# Substitutions at the interface between a nanobody and a VapC toxin

The target was a VapC family toxin from a type II toxin-antitoxin system of Verrucomicrobiaceae. The site was a mostly helical surface combining aliphatic side chains with a few polar and charged ones, and the binder was a nanobody of 112 residues.

Target sequence: MSVCADTGFIVKLYLKEANSPQALALLASLSPPIFVTTWHVLEVSNAIQRAVFVGGITPAQASQLLSIFDSDLRNGVFNLVEIDHDAVLELARRLTLNHTPVIGTRSLDVLHVASAIELEATDFVSFDQRQRDAAKAEGLNILP

Starting nanobody: EVQLVESGGGLVQAGGSLRLSCVASGITNVFNAAAWYRQPPGNERDWVATIVEDETFYADSVKGRFTVSRDNAKNTLYLQMNSLEPEDTATYYCWDFKNRIWGQGTLVTVSS

The predicted pose of the binder on its target:
């Protein structure tokens, strides 16, 4: 079993949002670690800093959360993997052509699904209905 | 120094009950998000239960038999284990998500 996730799932592990308890429980139940890519690293870092912009946390809290995230990456809480970025972008374009007119997926939505396909994941974790629908249409098992 | 220490393990007959405790020392406000894992002899560590705020989650193998809870005043996480089966034999570990620390483990042996 190999598991990929969207960024929204990972953000819930650091910023308190709806479904954060379910996300932590799901992470705890998975073995081996979820695959993450540099897209996730960028997006999680951005989401934490945007939480400062909107007034949800202080800069000091964001620095602490970023430090914890970096530590989690180093300690193997997630499996940080390299991907063929050009291959993923080409596949994401095909997913957009096939699914976006019906599902309304955005560019980063299809990038995460395409990354999961390129990594040969069996499972995809997302609370976002559009990403769940796109991943299911591509034959991935959806978690939760 | 920060430590989690499990206790309450031991030998119990099938059908019996045990209550495990995990006490945090060296820190406060722990166990807002915490979990129990177990490692059967010769096997990998398996997830058992998670508590986050007031929500609880369980592995299918323990649903209805095990209950995770906490007492914030005592900095203690609990696992009530009922209707124990020989397959529940394992070393049980607690885990705190916030501080990324494991306990030392407590052995539970369930005899037939």
């Amino acid at each position: 079993m190999s598991v990929c996730a969207d960024t929204g799932f990972i953000v819930k592990l650091y910023l308190k949002e709806a479904n954060s308890p379910q996300a932590l429980a799901l992470l705890a139940s998975l073995s081996p670690p979820i695959f993450v890519t540099t897209w996730h690293v960028l997006e999680v870092s951005n989401a934490i800093q945007r939480a400062v912009f909107v007034g949800g946390i202080t800069p000091a809290q964001a620095s602490q959360l970023l430090s914890i995230f970096d530590s989690d990456l180093r300690n193997g809480v997630f499996n940080l993997v390299e991907i063929d970025h050009d291959a993923v972008l080409e596949l994401a374009r095909r997913l957009t052509l096939n699914h976006t007119p019906v599902i309304g997926t955005r560019s980063l939505d299809v990038l995460h699904v395409a990354s999961a396909i390129e990594l040969e994941a069996t499972d995809f974790v997302s609370f976002d209905q559009r990403q769940r629908d796109a991943a299911k249409a591509e034959g991935l098992n959806i978690l939760p | 120094e920060v430590q989690l220490v499990e206790s309450g393990g031991g030998l119990v007959q099938a059908g019996g009950s045990l209550r495990l405790s995990c006490v945090a020392s060296g820190i406060t406000n722990v166990f807002n998000a915490a979990a129990w894992y177990r490692q059967p002899p010769g096997n990998e560590r398996d997830w058992v239960a998670t508590i986050v705020e007031d929500e609880t989650f369980y592995a299918d193998s323990v649903k209805g038999r095990f209950t995770v809870s906490r007492d914030n005043a005592k900095n203690t996480l609990y696992l009530q284990m009922n209707s124990l089966e020989p397959e529940d034999t394992a070393t049980y570990y607690c885990w705190d998500f916030k501080n990324r620390i494991w306990g030392q483990g407590t052995l539970v042996t369930v005899s037939s």

All structures and outcomes described here came from prediction, and none was measured. Residues are numbered sequentially along each chain, without an antibody numbering scheme. Every substitution was made in the binder, and each mutant was compared with the baseline, the best design up to that point.

## The aromatic contacts of CDR2 and CDR3

The first mutant, E55→Y + F97→L, replaced a glutamate lying against target P21 and a phenylalanine resting on target L24 and A28. Introducing the pair decreased predicted affinity. The mutant could not be placed reliably on the target, and neither substitution could be blamed alone.

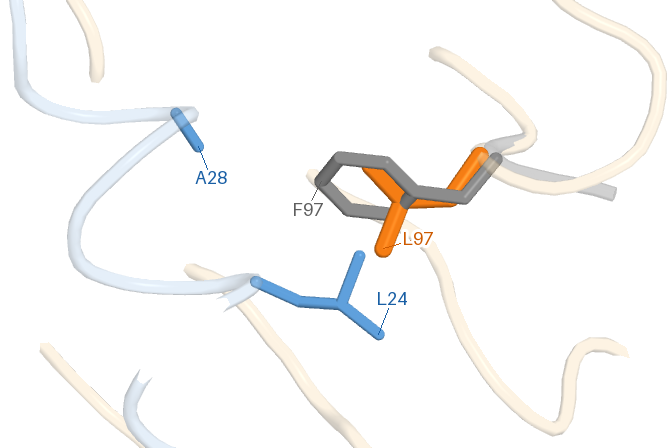
F97→L is overlaid on the baseline pose near target L24 and A28, with the old side chain gray, the new one orange and target residues blue. These views use one predicted model apiece and draw its polar contacts as dashes; the description keeps to bonds found in a majority of the models.

The binder was next altered by F97→I alone, at the same contact with target L24 and A28. Its modelled grip was greatly loosened. No dependable pose emerged, but a smaller, branched side chain may have failed to cover the surface reached by the ring.

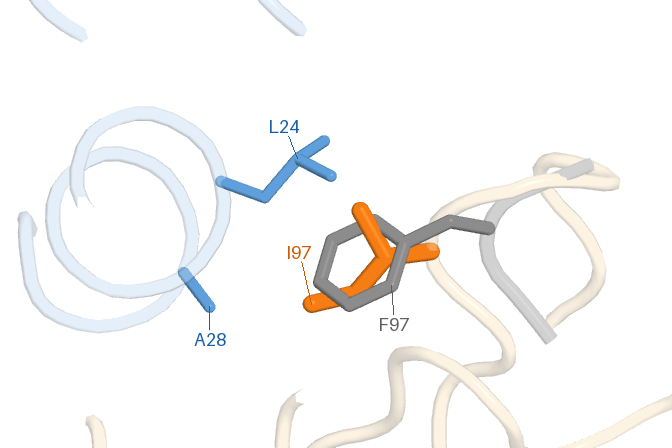
F97→I is shown beside target L24 and A28.

F57→M removed the CDR2 ring that spanned target P21, Q22 and A25. This mutant was predicted to bind more loosely than the baseline. Its placement was uncertain, and flexible methionine was perhaps a poor replacement for a flat, rigid group on the helix.

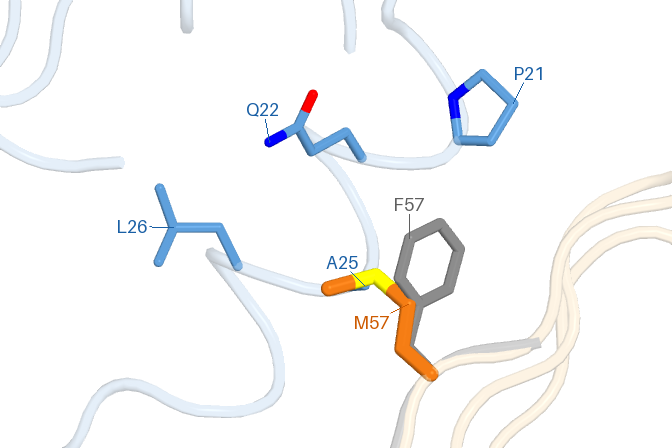
F57→M is overlaid on the baseline pose near target P21, Q22, A25 and L26.

E55→S + F57→Y changed the same ring together with the glutamate beside target P21. The variant was computed to bind far worse and had no well-defined pose. Keeping an aromatic ring was therefore insufficient in this pair, although either the added hydroxyl or the shortening of residue 55 could have been responsible.

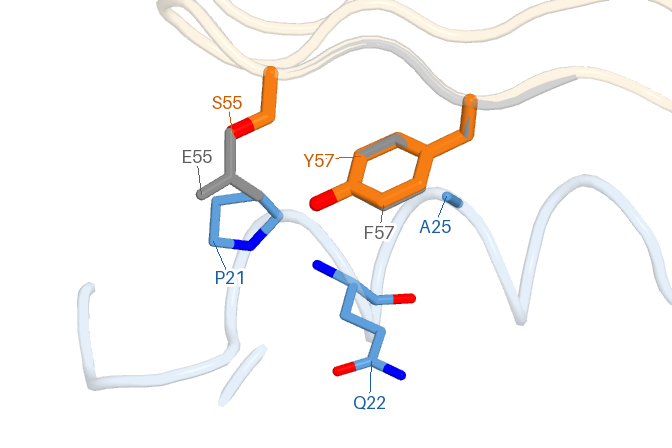
E55→S + F57→Y is overlaid on the baseline pose near target P21, Q22 and A25.

## The periphery and the central helix face

N99→H affected a CDR3 residue with no persistent target contact. The predicted outcome was a more stable complex, and the mutant became the baseline. Histidine made no lasting contact either, so the contacts did not explain the gain.

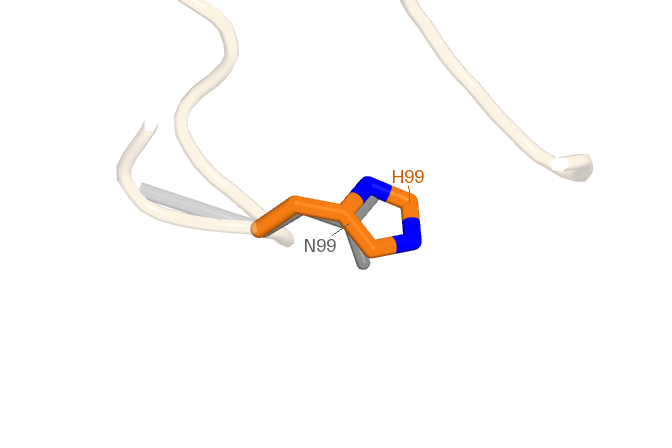
N99→H is shown with no target residue near enough to be drawn.

A33→Y enlarged a CDR1 residue that only grazed target L24. With this substitution, the target was expected to be held much more weakly. The binding geometry was unresolved, possibly because the space around alanine could not accommodate a ring.

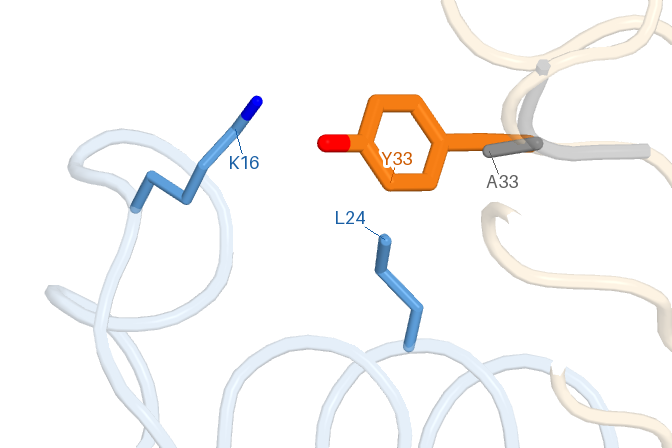
A33→Y is overlaid on the baseline pose near target K16 and L24.

T50→Y replaced the CDR2 threonine seated against target A25. Introducing it sharply decreased predicted affinity and left no reliable pose. An alanine on a helix allows a partner to approach closely, and a bulky tyrosine opposite it may have held the surfaces apart.

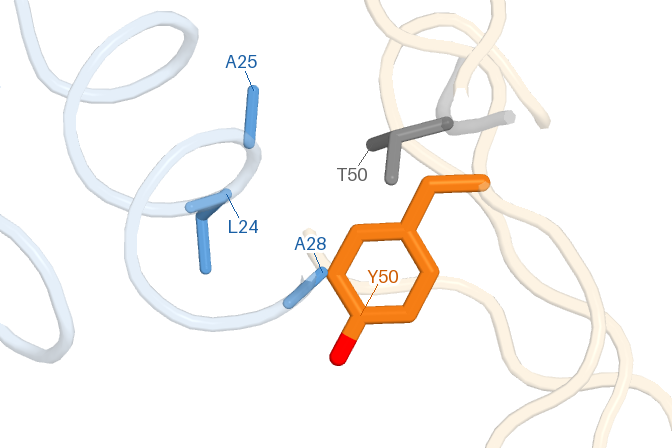
T50→Y is shown beside target L24, A25 and A28.

## The charged contacts

R100→W altered the CDR3 arginine that formed a salt bridge with target D72. The binder's computed grip was thereby loosened considerably. Its position became uncertain, and since tryptophan cannot supply a positive charge, loss of the ion pair was a plausible cause, as was the bulk of the indole.

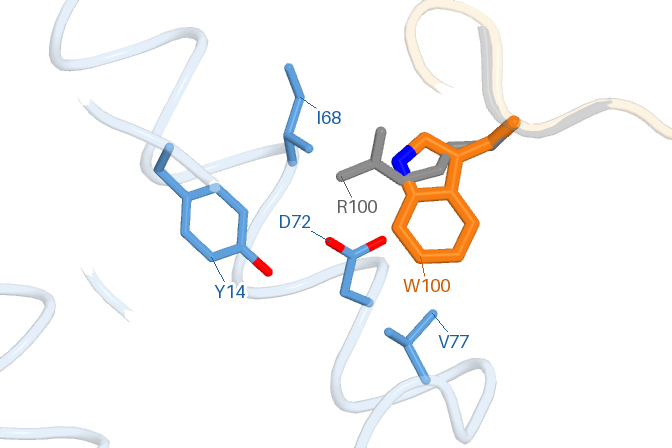
R100→W is overlaid on the baseline pose near target Y14, I68, D72 and V77.

E53→D + K98→P shortened the CDR2 acid paired with target K16 and replaced a CDR3 lysine that had no stable target contact. Binding was predicted to be looser than in the baseline. D53 retained the salt bridge and P98 remained unengaged, so the contacts offered no explanation. Proline may have constrained the backbone next to binder F97.

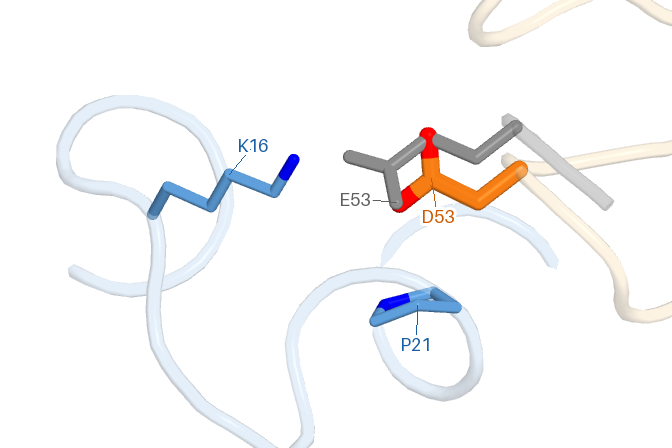
E53→D is shown beside target K16 and P21.

## The hydrophobic patch and adjoining loops

T50→P + V52→I changed the threonine on target A25 and the valine against target P21 and L24. This variant bound far worse in the prediction and could not be positioned with confidence. Proline could have disturbed the strand leading into CDR2, or isoleucine could have crowded the helix.

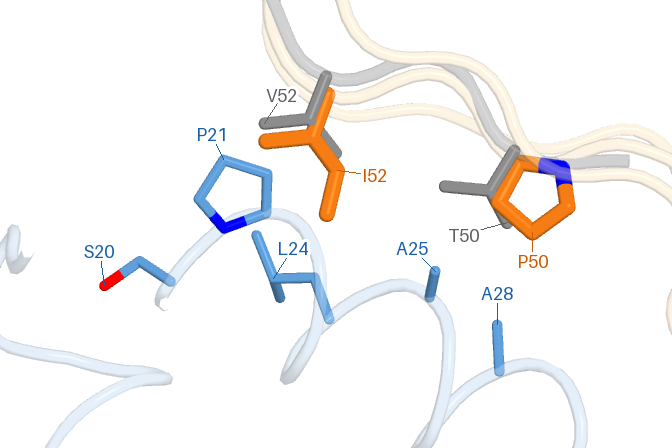
T50→P + V52→I is overlaid on the baseline pose near target S20, P21, L24, A25 and A28.

N32→Y + F97→W replaced a CDR1 asparagine lacking steady target contact and the ring on target L24 and A28. The outcome was a large predicted stabilization, and both substitutions joined H99 in the baseline. W97 lay against target L24, L27 and V77, whereas Y32 only brushed target K16. The larger indole probably covered the hydrophobic surface more fully, though its contribution was not isolated.

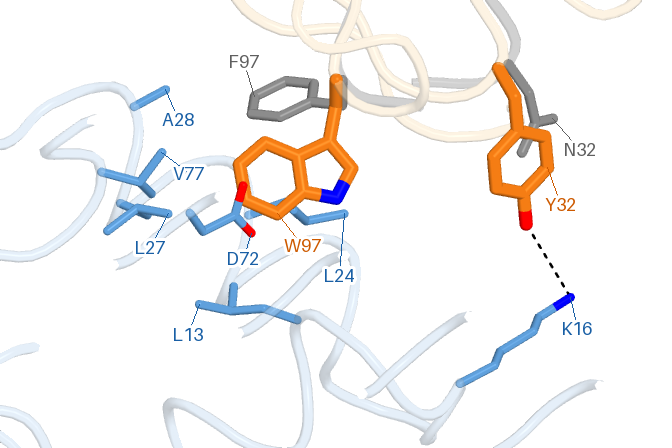
N32→Y + F97→W is shown with target L13, K16, L24, L27, A28, D72 and V77.

V52→A + F57→G trimmed the side chains that together covered target P21, Q22, L24 and A25. Had the pair been adopted, the target would have been held far more weakly, according to the prediction. No trustworthy pose was obtained, consistent with the removal of much of the nonpolar surface of CDR2.

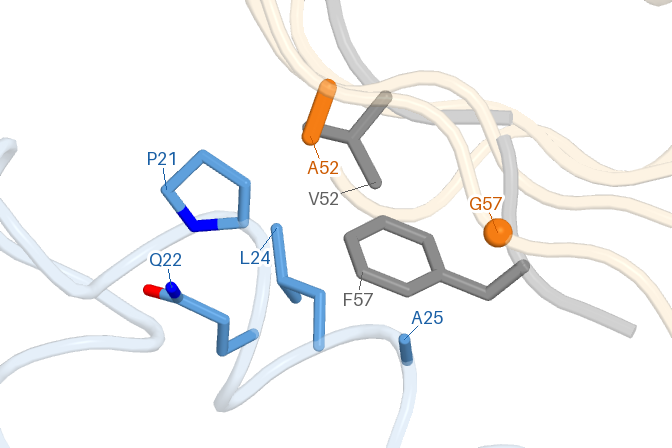
V52→A + F57→G is shown beside target P21, Q22, L24 and A25.

## The lysine edge and neighboring helix

E53→F exchanged the acidic partner of target K16 for an aromatic residue. Introducing it greatly decreased computed affinity. F53 rested against the lysine without a salt bridge, suggesting that a bulky nonpolar ring was poorly suited to this charged edge.

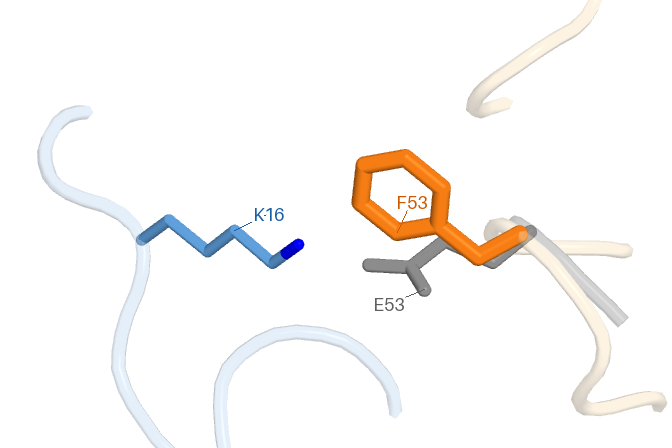
E53→F is shown beside target K16.

The binder was then altered by Y32→D + W97→F, at the light contact with target K16 and the broader one with target L24, L27 and V77. Its predicted grip was loosened. D32 found no steady partner, and F97 returned to target L24 and A28. The lost reach toward target L27 and V77 was a likely cause, although the two positions had again changed together.

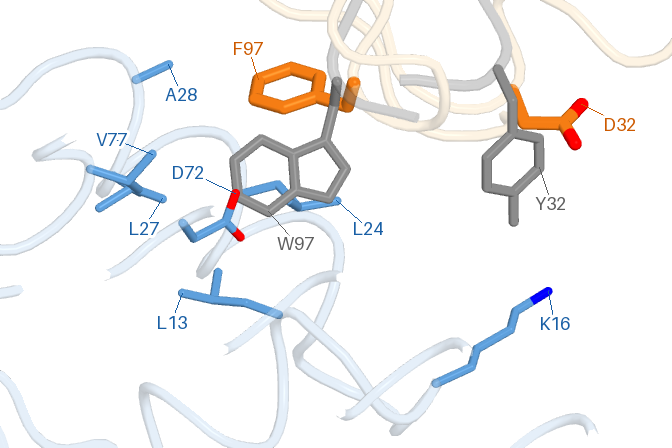
Y32→D + W97→F is shown with target L13, K16, L24, L27, A28, D72 and V77.

E53→D + K98→Q changed the glutamate bridged to target K16 and the unengaged CDR3 lysine. Binding was predicted to be tighter than in the baseline, and both substitutions were carried forward. Neither new residue contacted the target persistently, which left the gain unexplained but indicated that this salt bridge was dispensable here. The contrast with E53→D + K98→P could have reflected residue 98 or the intervening arrival of Y32 and W97.

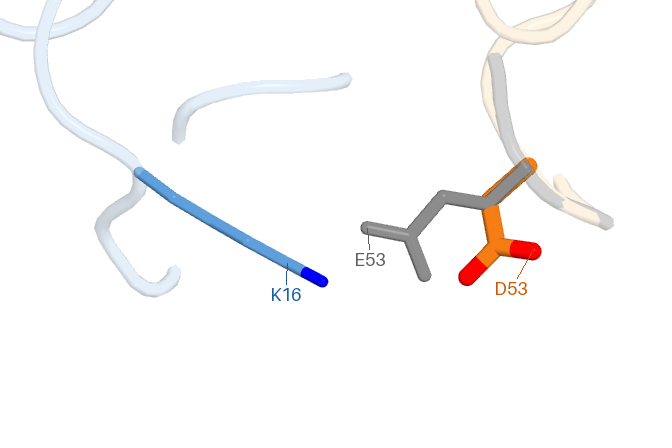
E53→D is shown beside target K16.

T50→D + F57→R put charges in place of the threonine on target A25 and the ring across target P21, Q22 and A25. The variant was expected to bind far worse. Its pose was indeterminate, but burying charged groups against this largely nonpolar face would probably have cost hydration with little in return.

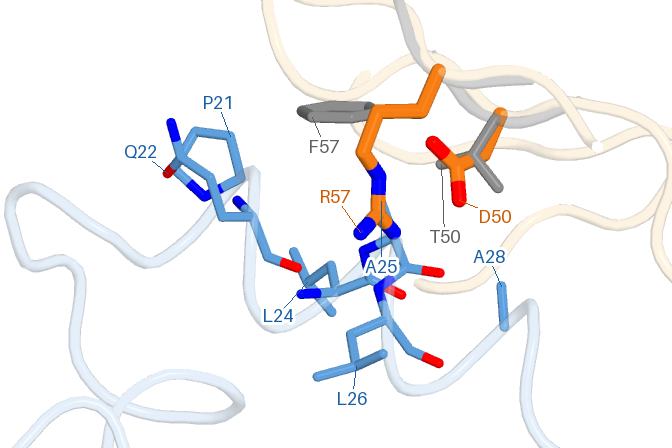
T50→D + F57→R is overlaid on the baseline pose near target P21, Q22, L24, A25, L26 and A28.

## The interface as a whole

The best design carried N32→Y + E53→D + F97→W + K98→Q + N99→H. It was predicted to bind far better than the starting nanobody, and its interface was modelled with confidence.

Final nanobody: EVQLVESGGGLVQAGGSLRLSCVASGITNVFYAAAWYRQPPGNERDWVATIVDDETFYADSVKGRFTVSRDNAKNTLYLQMNSLEPEDTATYYCWDWQHRIWGQGTLVTVSS

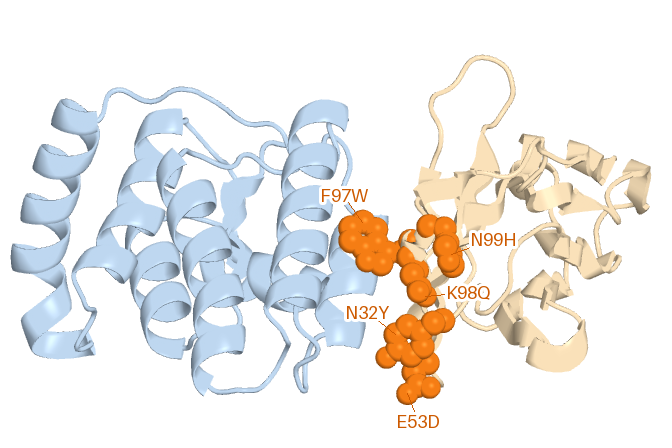
The final complex is shown with the target pale blue, the binder pale orange and the side chains that differ from the start as orange spheres.

The predictions favored a binder that closely covered the target helix from P21 to S29. In CDR2, this meant compact T50 and V52 and a phenylalanine at 57, with E55 alongside target P21. In CDR3, it meant a large aromatic residue at 97, preferably tryptophan (tested with Y32) reaching target L24, L27 and V77, and an arginine at 100 paired with target D72. Framework Y37 hydrogen-bonded to the backbone of target A28, and framework W47 lay on target A28 and S29, but neither was varied.

The predictions argued against aliphatic replacements for the rings at binder positions 57 and 97, and against bulky aromatic residues at 33, 50, 53 and 100. On the less direct evidence of paired substitutions, they also disfavored proline at 50 or 98, truncation of 52 and 57, and charges at 50 and 57, where the binder met the nonpolar face of the helix.